Reshaping a nanobody against a Bacillales cupin domain-containing protein

The starting design was a nanobody that sat with its CDR2 and CDR3 loops against the strands and loops of a cupin domain-containing protein from Bacillales.

Target sequence: MKRFKFSRETGKKVTHFDSHFIMTKLVMTDSATHVGMVYLEPGDMIGFHETVVNQLLLVIDGEGEVRGETGSSFPISAGEAVFWEKGEGHETKTAVGLTALVVESETLQPHASLEVK

Starting nanobody: EVQLLESGGGEVQPGGSLRLSCAASGFTFSSDVMSWYRQAPGKQREWVSTIVPSDYTLYAESVKGRFTISRDNAKNTLYLQMSSLRAEDTAVYYCAKLDGYFWPQFEEFMDYWGQGTLVTVKP

Predicted structure:
């Protein structure tokens, strides 16, 4: 698995056309894509299973732990993401609650501008 | 309209083999994630195997090395080749698909189910 930051610190300031915002690019894909939200209450988990396509899990709120095949767990919190390649076993759990966006696609890649953790 | 129809179930001795078929219609078969589930008497329905459009395959630990999932896109047919059958493989086997999701091991996300075919492995 690979871990990333996607907070405003990794984004670009946009001022063209009198604009005032920051944009952080998240993903690249050219195949059929599923996007969903997962809502985990305190103590909840997404149980260990293999992904069937590439997956990016982006934490929007809260915090938790992610692990891959090696069994080592890593903290993850809002503004951070984890990428799993097709066939990787993975698990997500939280003690305090976690809300995340899940993007899945055969050719999904994290955007190259994301900061690797 | 999505339709899934299983066939090929029956009685078999321990160590025997069976091939299950699932005839599919009402969707673009070659573009979908297809799965086999099973339900033994008195148990909850459990995931067995999945094949994705890229022909990547996954298996539940209990059937790895004994079961092979495959498909024939020209015939819109999903297969499960079962070998080295054991008493604990006795179950109704279901063909299933989800619509637009990639979490096939999670029964809650299956949108369509066949009627099932019974496999009985004699004691």
């Amino acid at each position: 698995m690979k871990r990333f930051k996607f907070s405003r610190e990794t984004g670009k300031k946009v001022t063209h056309f009198d604009s005032h915002f920051i944009m952080t690019k998240l993903v690249m894909t050219d195949s059929a894509t599923h996007v969903g939200m997962v809502y985990l209450e305190p103590g909840d988990m997404i149980g260990f299973h293999e992904t069937v396509v590439n997956q990016l899990l982006l934490v929007i709120d809260g915090e938790g732990e992610v692990r891959g095949e090696t069994g080592s767990s890593f903290p993850i919190s809002a503004g951070e993401a984890v990428f799993w390649e097709k066939g990787e076993g993975h698990e997500t759990k939280t003690a305090v609650g976690l809300t995340a966006l899940v993007v899945e696609s055969e050719t999904l890649q994290p955007h190259a501008s994301l900061e690797v953790k | 309209e999505v339709q899934l129809l299983e066939s090929g179930g029956g009685e078999v001795q321990p160590g025997g083999s069976l091939r299950l078929s699932c005839a599919a219609s009402g969707f673009t078969f070659s573009s979908d994630v297809m799965s086999w589930y099973r339900q033994a008497p008195g148990k909850q329905r459990e995931w067995v195997s999945t094949i994705v459009p890229s022909d990547y395959t996954l298996y539940a630990e209990s059937v790895k090395g004994r079961f092979t999932i495959s498909r024939d896109n020209a015939k819109n047919t999903l297969y499960l080749q079962m070998s080295s059958l054991r008493a604990e493989d006795t179950a109704v086997y279901y063909c299933a698909k989800l619509d637009g999701y990639f979490w096939p091991q999670f029964e809650e996300f299956m949108d369509y189910w066949g009627q099932g075919t019974l496999v009985t492995v004699k004691p």

Residues are numbered sequentially along each chain, not by an antibody scheme. All structures and binding changes described here were computed, and none was measured in the laboratory.

In CDR2, binder V52 met the target's own V52, L58 lay against target E50 and V52, Y56 covered target K86 and G87, and S54 hydrogen-bonded to target E106. In CDR3, Y101 and F102 touched target H34, while W103 reached target V38, I46 and E104. Binder P104 and F106 rested on target V52 and H49 respectively, and Q105 hydrogen-bonded to the backbone of target E50. Each mutant carried replacements in the binder and was compared with the best design so far, called the template.

The first mutant carried W103A, removing a tryptophan that touched target V38 and I46 and hydrogen-bonded to target E104. When it was introduced, predicted binding improved, and this mutant became the template. A103 met target H49, binder F102 moved from target H34 to I46, and binder Y101 gained target V52 and E104. Removing the bulky ring probably let its aromatic neighbours settle more closely.

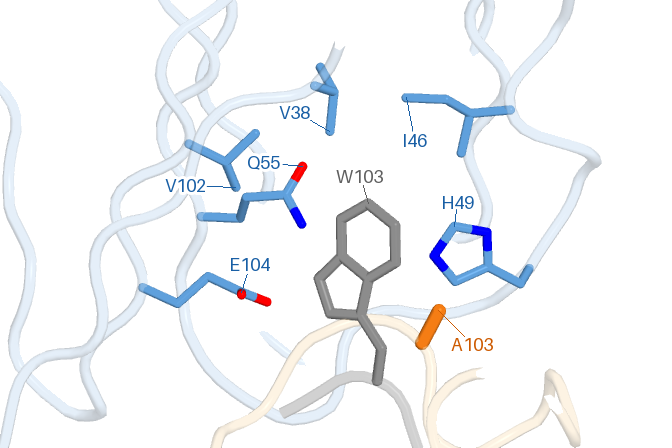
W103A near target V38, I46, H49 and E104, with the old side chain gray, the new one orange and target residues blue. The close-ups each come from a single predicted structure, whose polar contacts are dashed; a bond that most other predictions lack is treated as absent in the text.

Next, Y56F was paired with E108Q. The tyrosine lay against target V52, K86 and G87, while E108 had no lasting contact. The prediction was that binding would improve if both were introduced, and both joined the template. F56 kept the same partners and Q108 gained none. A ring without a hydroxyl may suit the nonpolar parts of that patch, but neither replacement was tested alone.

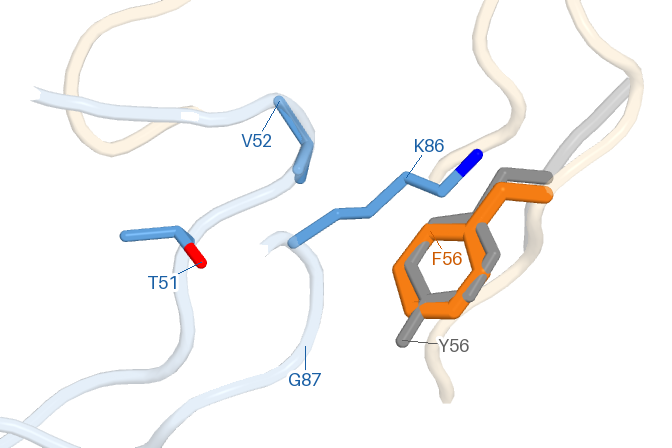
Y56F beside target V52, K86 and G87.

L58V and Y101E changed a leucine touching target E50 and V52 and a tyrosine touching target H34, V52, V53 and E104. With this pair, the modelled binder appeared to bind far less tightly. V58 lost target E50, and E101 kept only target V52 and V53 while bringing its negative charge close to target E104. Repulsion was a likely cause, although the shorter valine may have contributed.

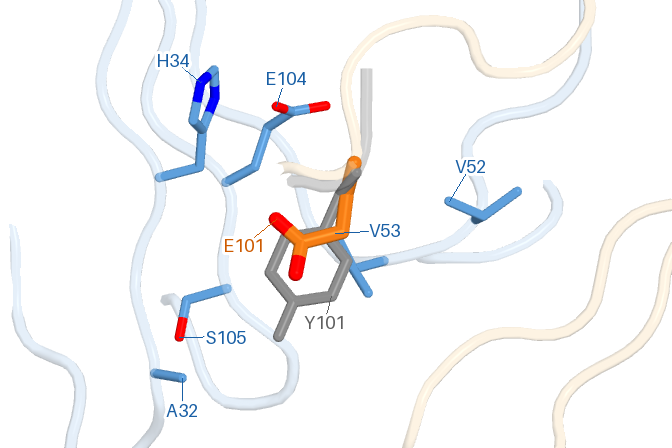
Y101E among target H34, V52, V53 and E104.

D32Y replaced a CDR1 aspartate that had no stable partner on the target. The computed result was essentially no change from the template, and the replacement was not kept. The tyrosine found no partner either, which probably explained why so different a side chain mattered so little.

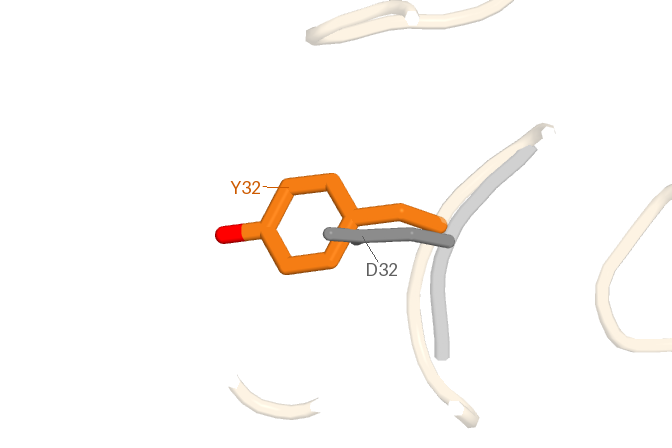
D32Y, with no target residue near enough to draw.

V52L and F56Y altered the binder valine facing target V52 and the ring covering target V52, K86 and G87. In the prediction, the changes seemed to hurt badly. L52 still met target V52, but Y56 kept only target K86 and formed a hydrogen bond to target E50. The longer leucine may have displaced CDR2, and the new bond evidently did not compensate.

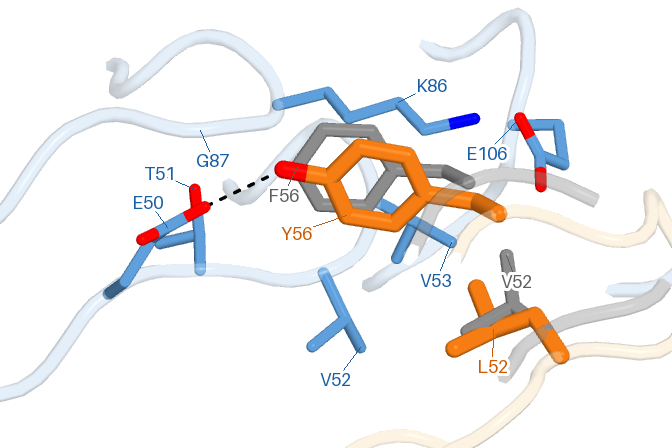
F56Y and V52L near target E50, V52, K86 and G87.

F56Y was then combined with F106K, changing that same ring and a second one lying on target G47 and H49. Together they made the design bind worse in the calculation. Y56 lost target G87, K106 only grazed target G47, F48 and H49, and a backbone hydrogen bond between binder F102 and target E104 disappeared. A flexible, charged lysine was probably a poor substitute for a flat ring, though either replacement could have been costly.

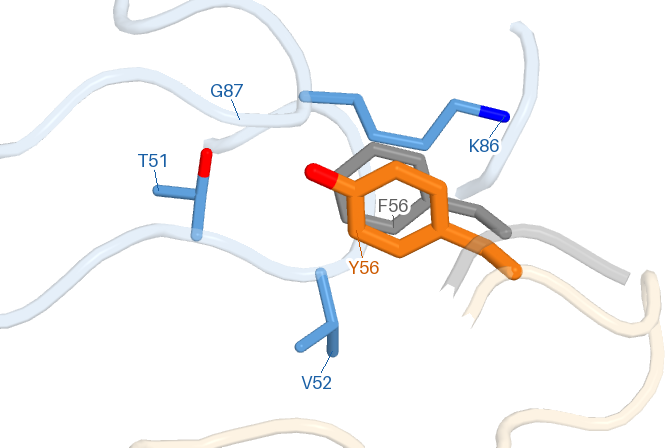
F56Y beside target T51, V52, K86 and G87.

Another mutant joined F56Y to Y101F, adding a hydroxyl to the ring at target V52, K86 and G87 and removing one from the ring at target H34, V52, V53 and E104. When these entered the template, predicted binding declined. F101 retained its partners, but Y56 lost target G87 and binder S54 lost its bond to target E106. The placement of the hydroxyls seemed to matter, although their effects could not be separated.

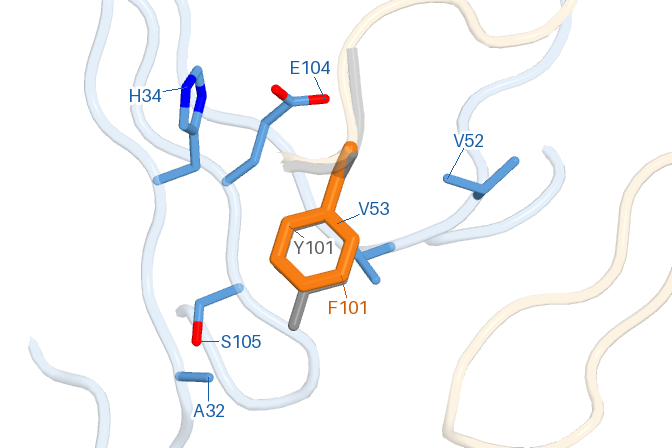
Y101F among target H34, V52, V53 and E104.

L58V was next paired with F102I. The leucine touched target E50 and V52, while F102 lay against target I46, V102 and E104 and made its backbone hydrogen bond to the last of these. If both were introduced, binding was expected to weaken greatly. The mutant could not be placed reliably on the target, leaving no contacts to interpret. The smaller, beta-branched side chains may have filled their sites poorly.

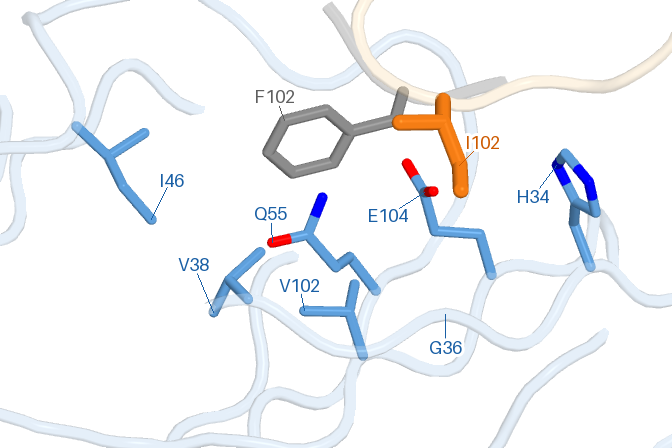
F102I with target V38, I46, V102 and E104.

Y101W enlarged the ring that met target H34, V52, V53 and E104. With it, the binder appeared to bind far less tightly in the model. The tryptophan kept all those partners and added target A32 and T33, so the contacts did not explain the decline. The larger ring may have fitted awkwardly, since touching more residues need not mean fitting them better.

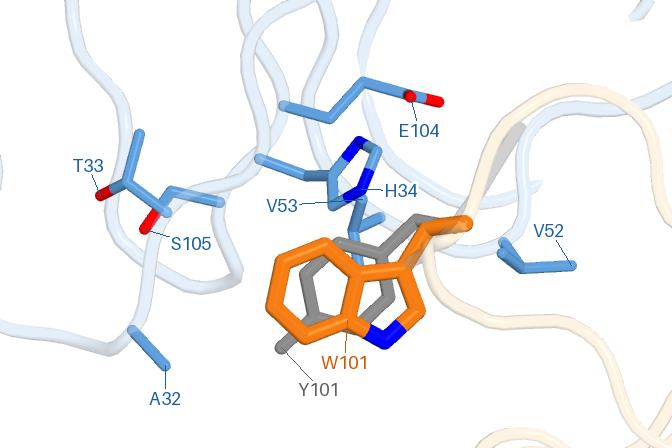
Y101W near target A32, T33, H34, V52, V53 and E104.

E107D shortened a CDR3 glutamate with no persistent target contact. The predicted outcome was about level with the template, which stayed as it was. The aspartate also remained uninvolved, and preserving the charge probably left the loop much the same.

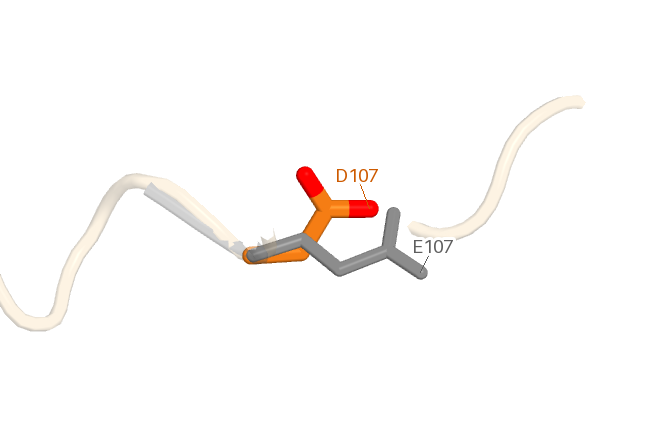
E107D, with no target residue close enough to show.

Y101I and F102Q replaced adjacent rings, the first touching target H34, V52, V53 and E104 and the second target I46, V102 and E104. The changes seemed to hurt modelled binding severely. I101 lost target V52, and Q102 touched only target H34. Binder S54 and A103 also parted from target E106 and H49 respectively. A smaller branched residue and a polar amide probably could not cover the surface that the rings had shared.

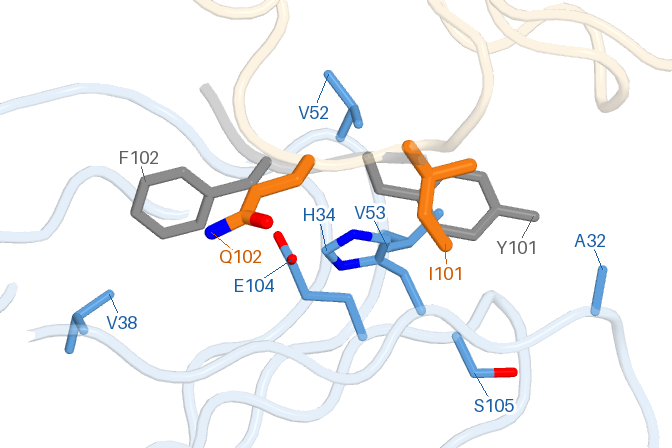
Y101I and F102Q near target H34, V52, V53 and E104.

S54G removed the serine bonded to target E106, while Y101F accompanied it in the site formed by target H34, V52, V53 and E104. The pair made the nanobody a worse predicted binder. G54 had no regular contact, F101 kept its neighbours, and binder L58 slipped off target V52. Glycine may have loosened CDR2, or the missing tyrosine hydroxyl may have mattered, as both mutants with Y101F had declined.

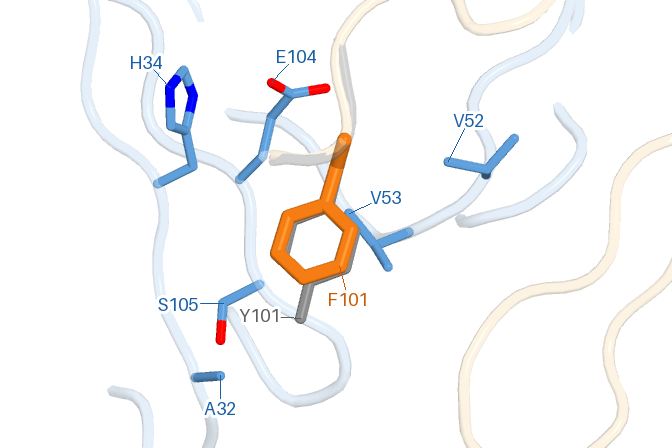
Y101F beside target A32, H34, V52, V53 and E104.

V52F put an aromatic ring in place of the binder valine that met target V52. When it was introduced, computed binding fell sharply. No dependable arrangement of the complex emerged. Taken with the mutant containing V52L, this suggested that there was little room for anything larger than valine.

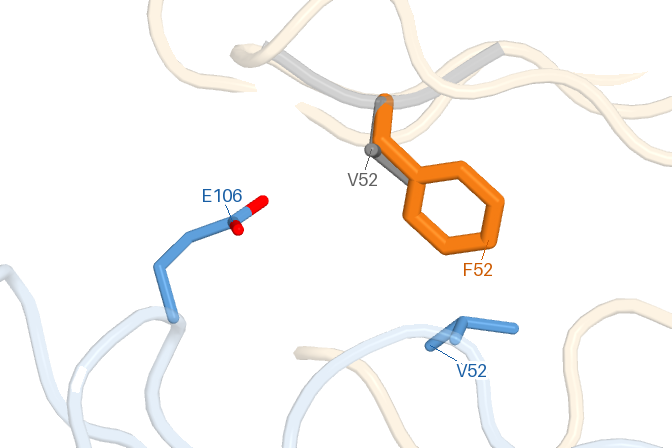
Binder V52F with target V52 and E106.

D55T and F56Y changed an aspartate without a settled contact and the ring on target V52, K86 and G87. If these were introduced, binding was predicted to weaken. T55 found no partner, and Y56 again lost target G87. The recurring declines cast suspicion on tyrosine, although it always came with another replacement and had reached G87 in the starting design.

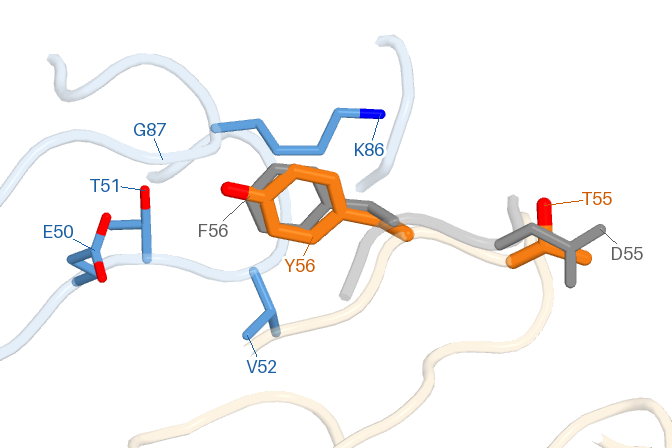
F56Y and D55T near target E50, V52, K86 and G87.

F56M alone exchanged the ring on target V52, K86 and G87 for a flexible nonpolar chain. With it, the modelled binder appeared to hold the target less tightly. M56 kept target V52 and K86 but missed G87, and the bond from binder S54 to target E106 was absent. The patch apparently favored a flat shape as well as hydrophobicity.

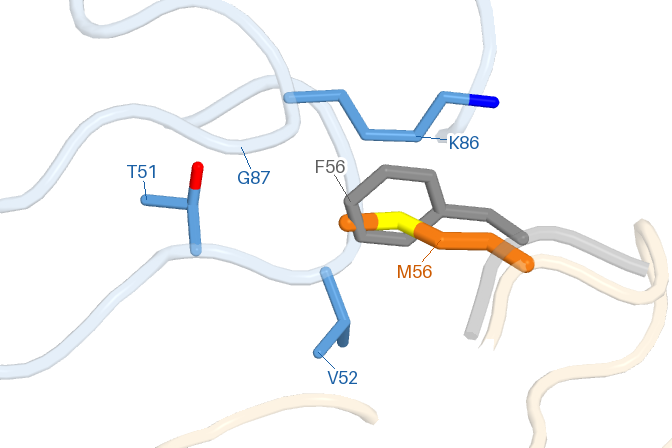
F56M beside target V52, K86 and G87.

S54N and F102R replaced the serine bonded to target E106 and the ring against target I46, V102 and E104. The computed result was a large step back from the template. The binder's position was too uncertain for contacts to be read. A charge in the largely nonpolar site of binder F102 was a plausible cause, but this pair alone could not establish it.

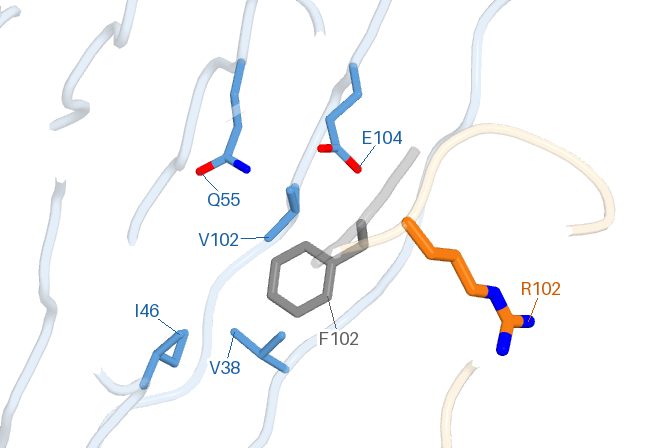
F102R, laid onto the template's pose, near target V38, I46, V102 and E104.

F56V placed a small branched residue where the ring had spanned target V52, K86 and G87. This change seemed to hurt predicted binding greatly. V56 merely brushed target K86. Valine probably lacked the reach that methionine had partly preserved, which would account for its heavier penalty.

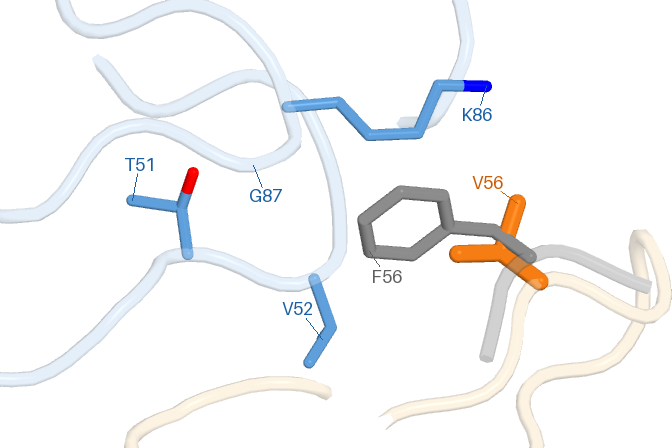
F56V with target V52, K86 and G87.

F102R was then made alone, replacing the residue that touched target I46 and V102 and both touched and bonded to target E104. It made the design bind far worse in the calculation. R102 contacted only target H34, and binder Y101 lost target V52. Arginine formed no salt bridge with target E104, suggesting that this site needed a nonpolar ring despite the nearby acid. This replacement was enough to produce a large decline without S54N.

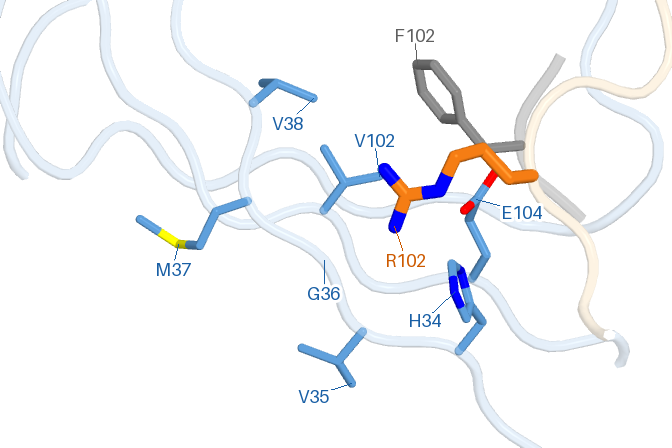
F102R near target H34, V38, V102 and E104.

F109M replaced a CDR3 phenylalanine that had no sustained contact with the target. When it was introduced, predicted binding improved, and the mutant became the template. M109 made no steady contact either, but binder F106 gained target I46, while binder S54 lost its bond to target E106. The benefit was probably indirect, through a shift in how CDR3 sat. The serine's bond appeared dispensable, making its loss a weak explanation for earlier declines.

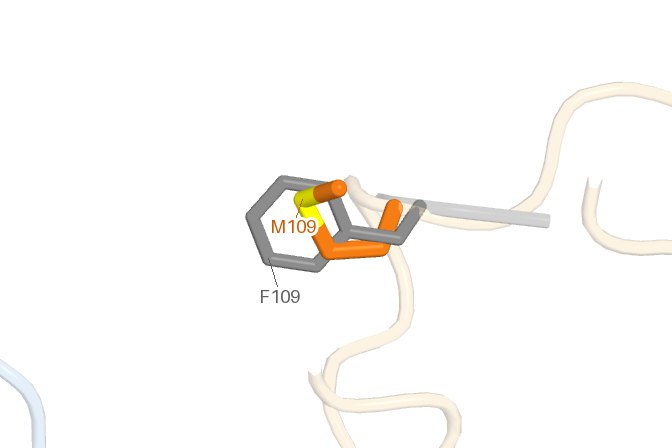
F109M, with no target residue within drawing range.

The best design overall carried Y56F, W103A, E108Q and F109M. It was predicted to bind far better than the starting nanobody, and its interface was modelled with confidence.

Final nanobody: EVQLLESGGGEVQPGGSLRLSCAASGFTFSSDVMSWYRQAPGKQREWVSTIVPSDFTLYAESVKGRFTISRDNAKNTLYLQMSSLRAEDTAVYYCAKLDGYFAPQFEQMMDYWGQGTLVTVKP

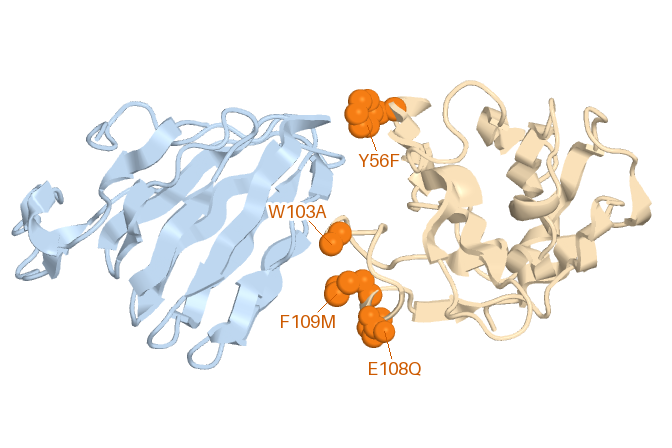
The whole final complex, with the target pale blue, the binder pale orange and side chains that differ from the start as orange spheres.

For this target, the predictions favor aromatic rings of the proper size at a few binder positions. These are phenylalanine at 56 across target V52, K86 and G87, tyrosine at 101 against target H34, V52, V53 and E104, and phenylalanine at 102 against target I46, V102 and E104. They also favor a small residue at binder 103 and a compact valine at binder 52. Binder L58 and F106 appear worth keeping, though they were changed only in pairs, while binder P104 and Q105 held their contacts and were never varied. Away from direct contact, binder positions 32 and 107 tolerated the replacements tried, and methionine was preferred to phenylalanine at 109.

The predictions argue against extra bulk at binder 52, tryptophan at 101 or 103, and a short or flexible chain at 56. They also disfavor giving up the ring at binder 102 and, on the evidence of paired replacements, returning to tyrosine at 56 or placing an acid at 101 beside target E104.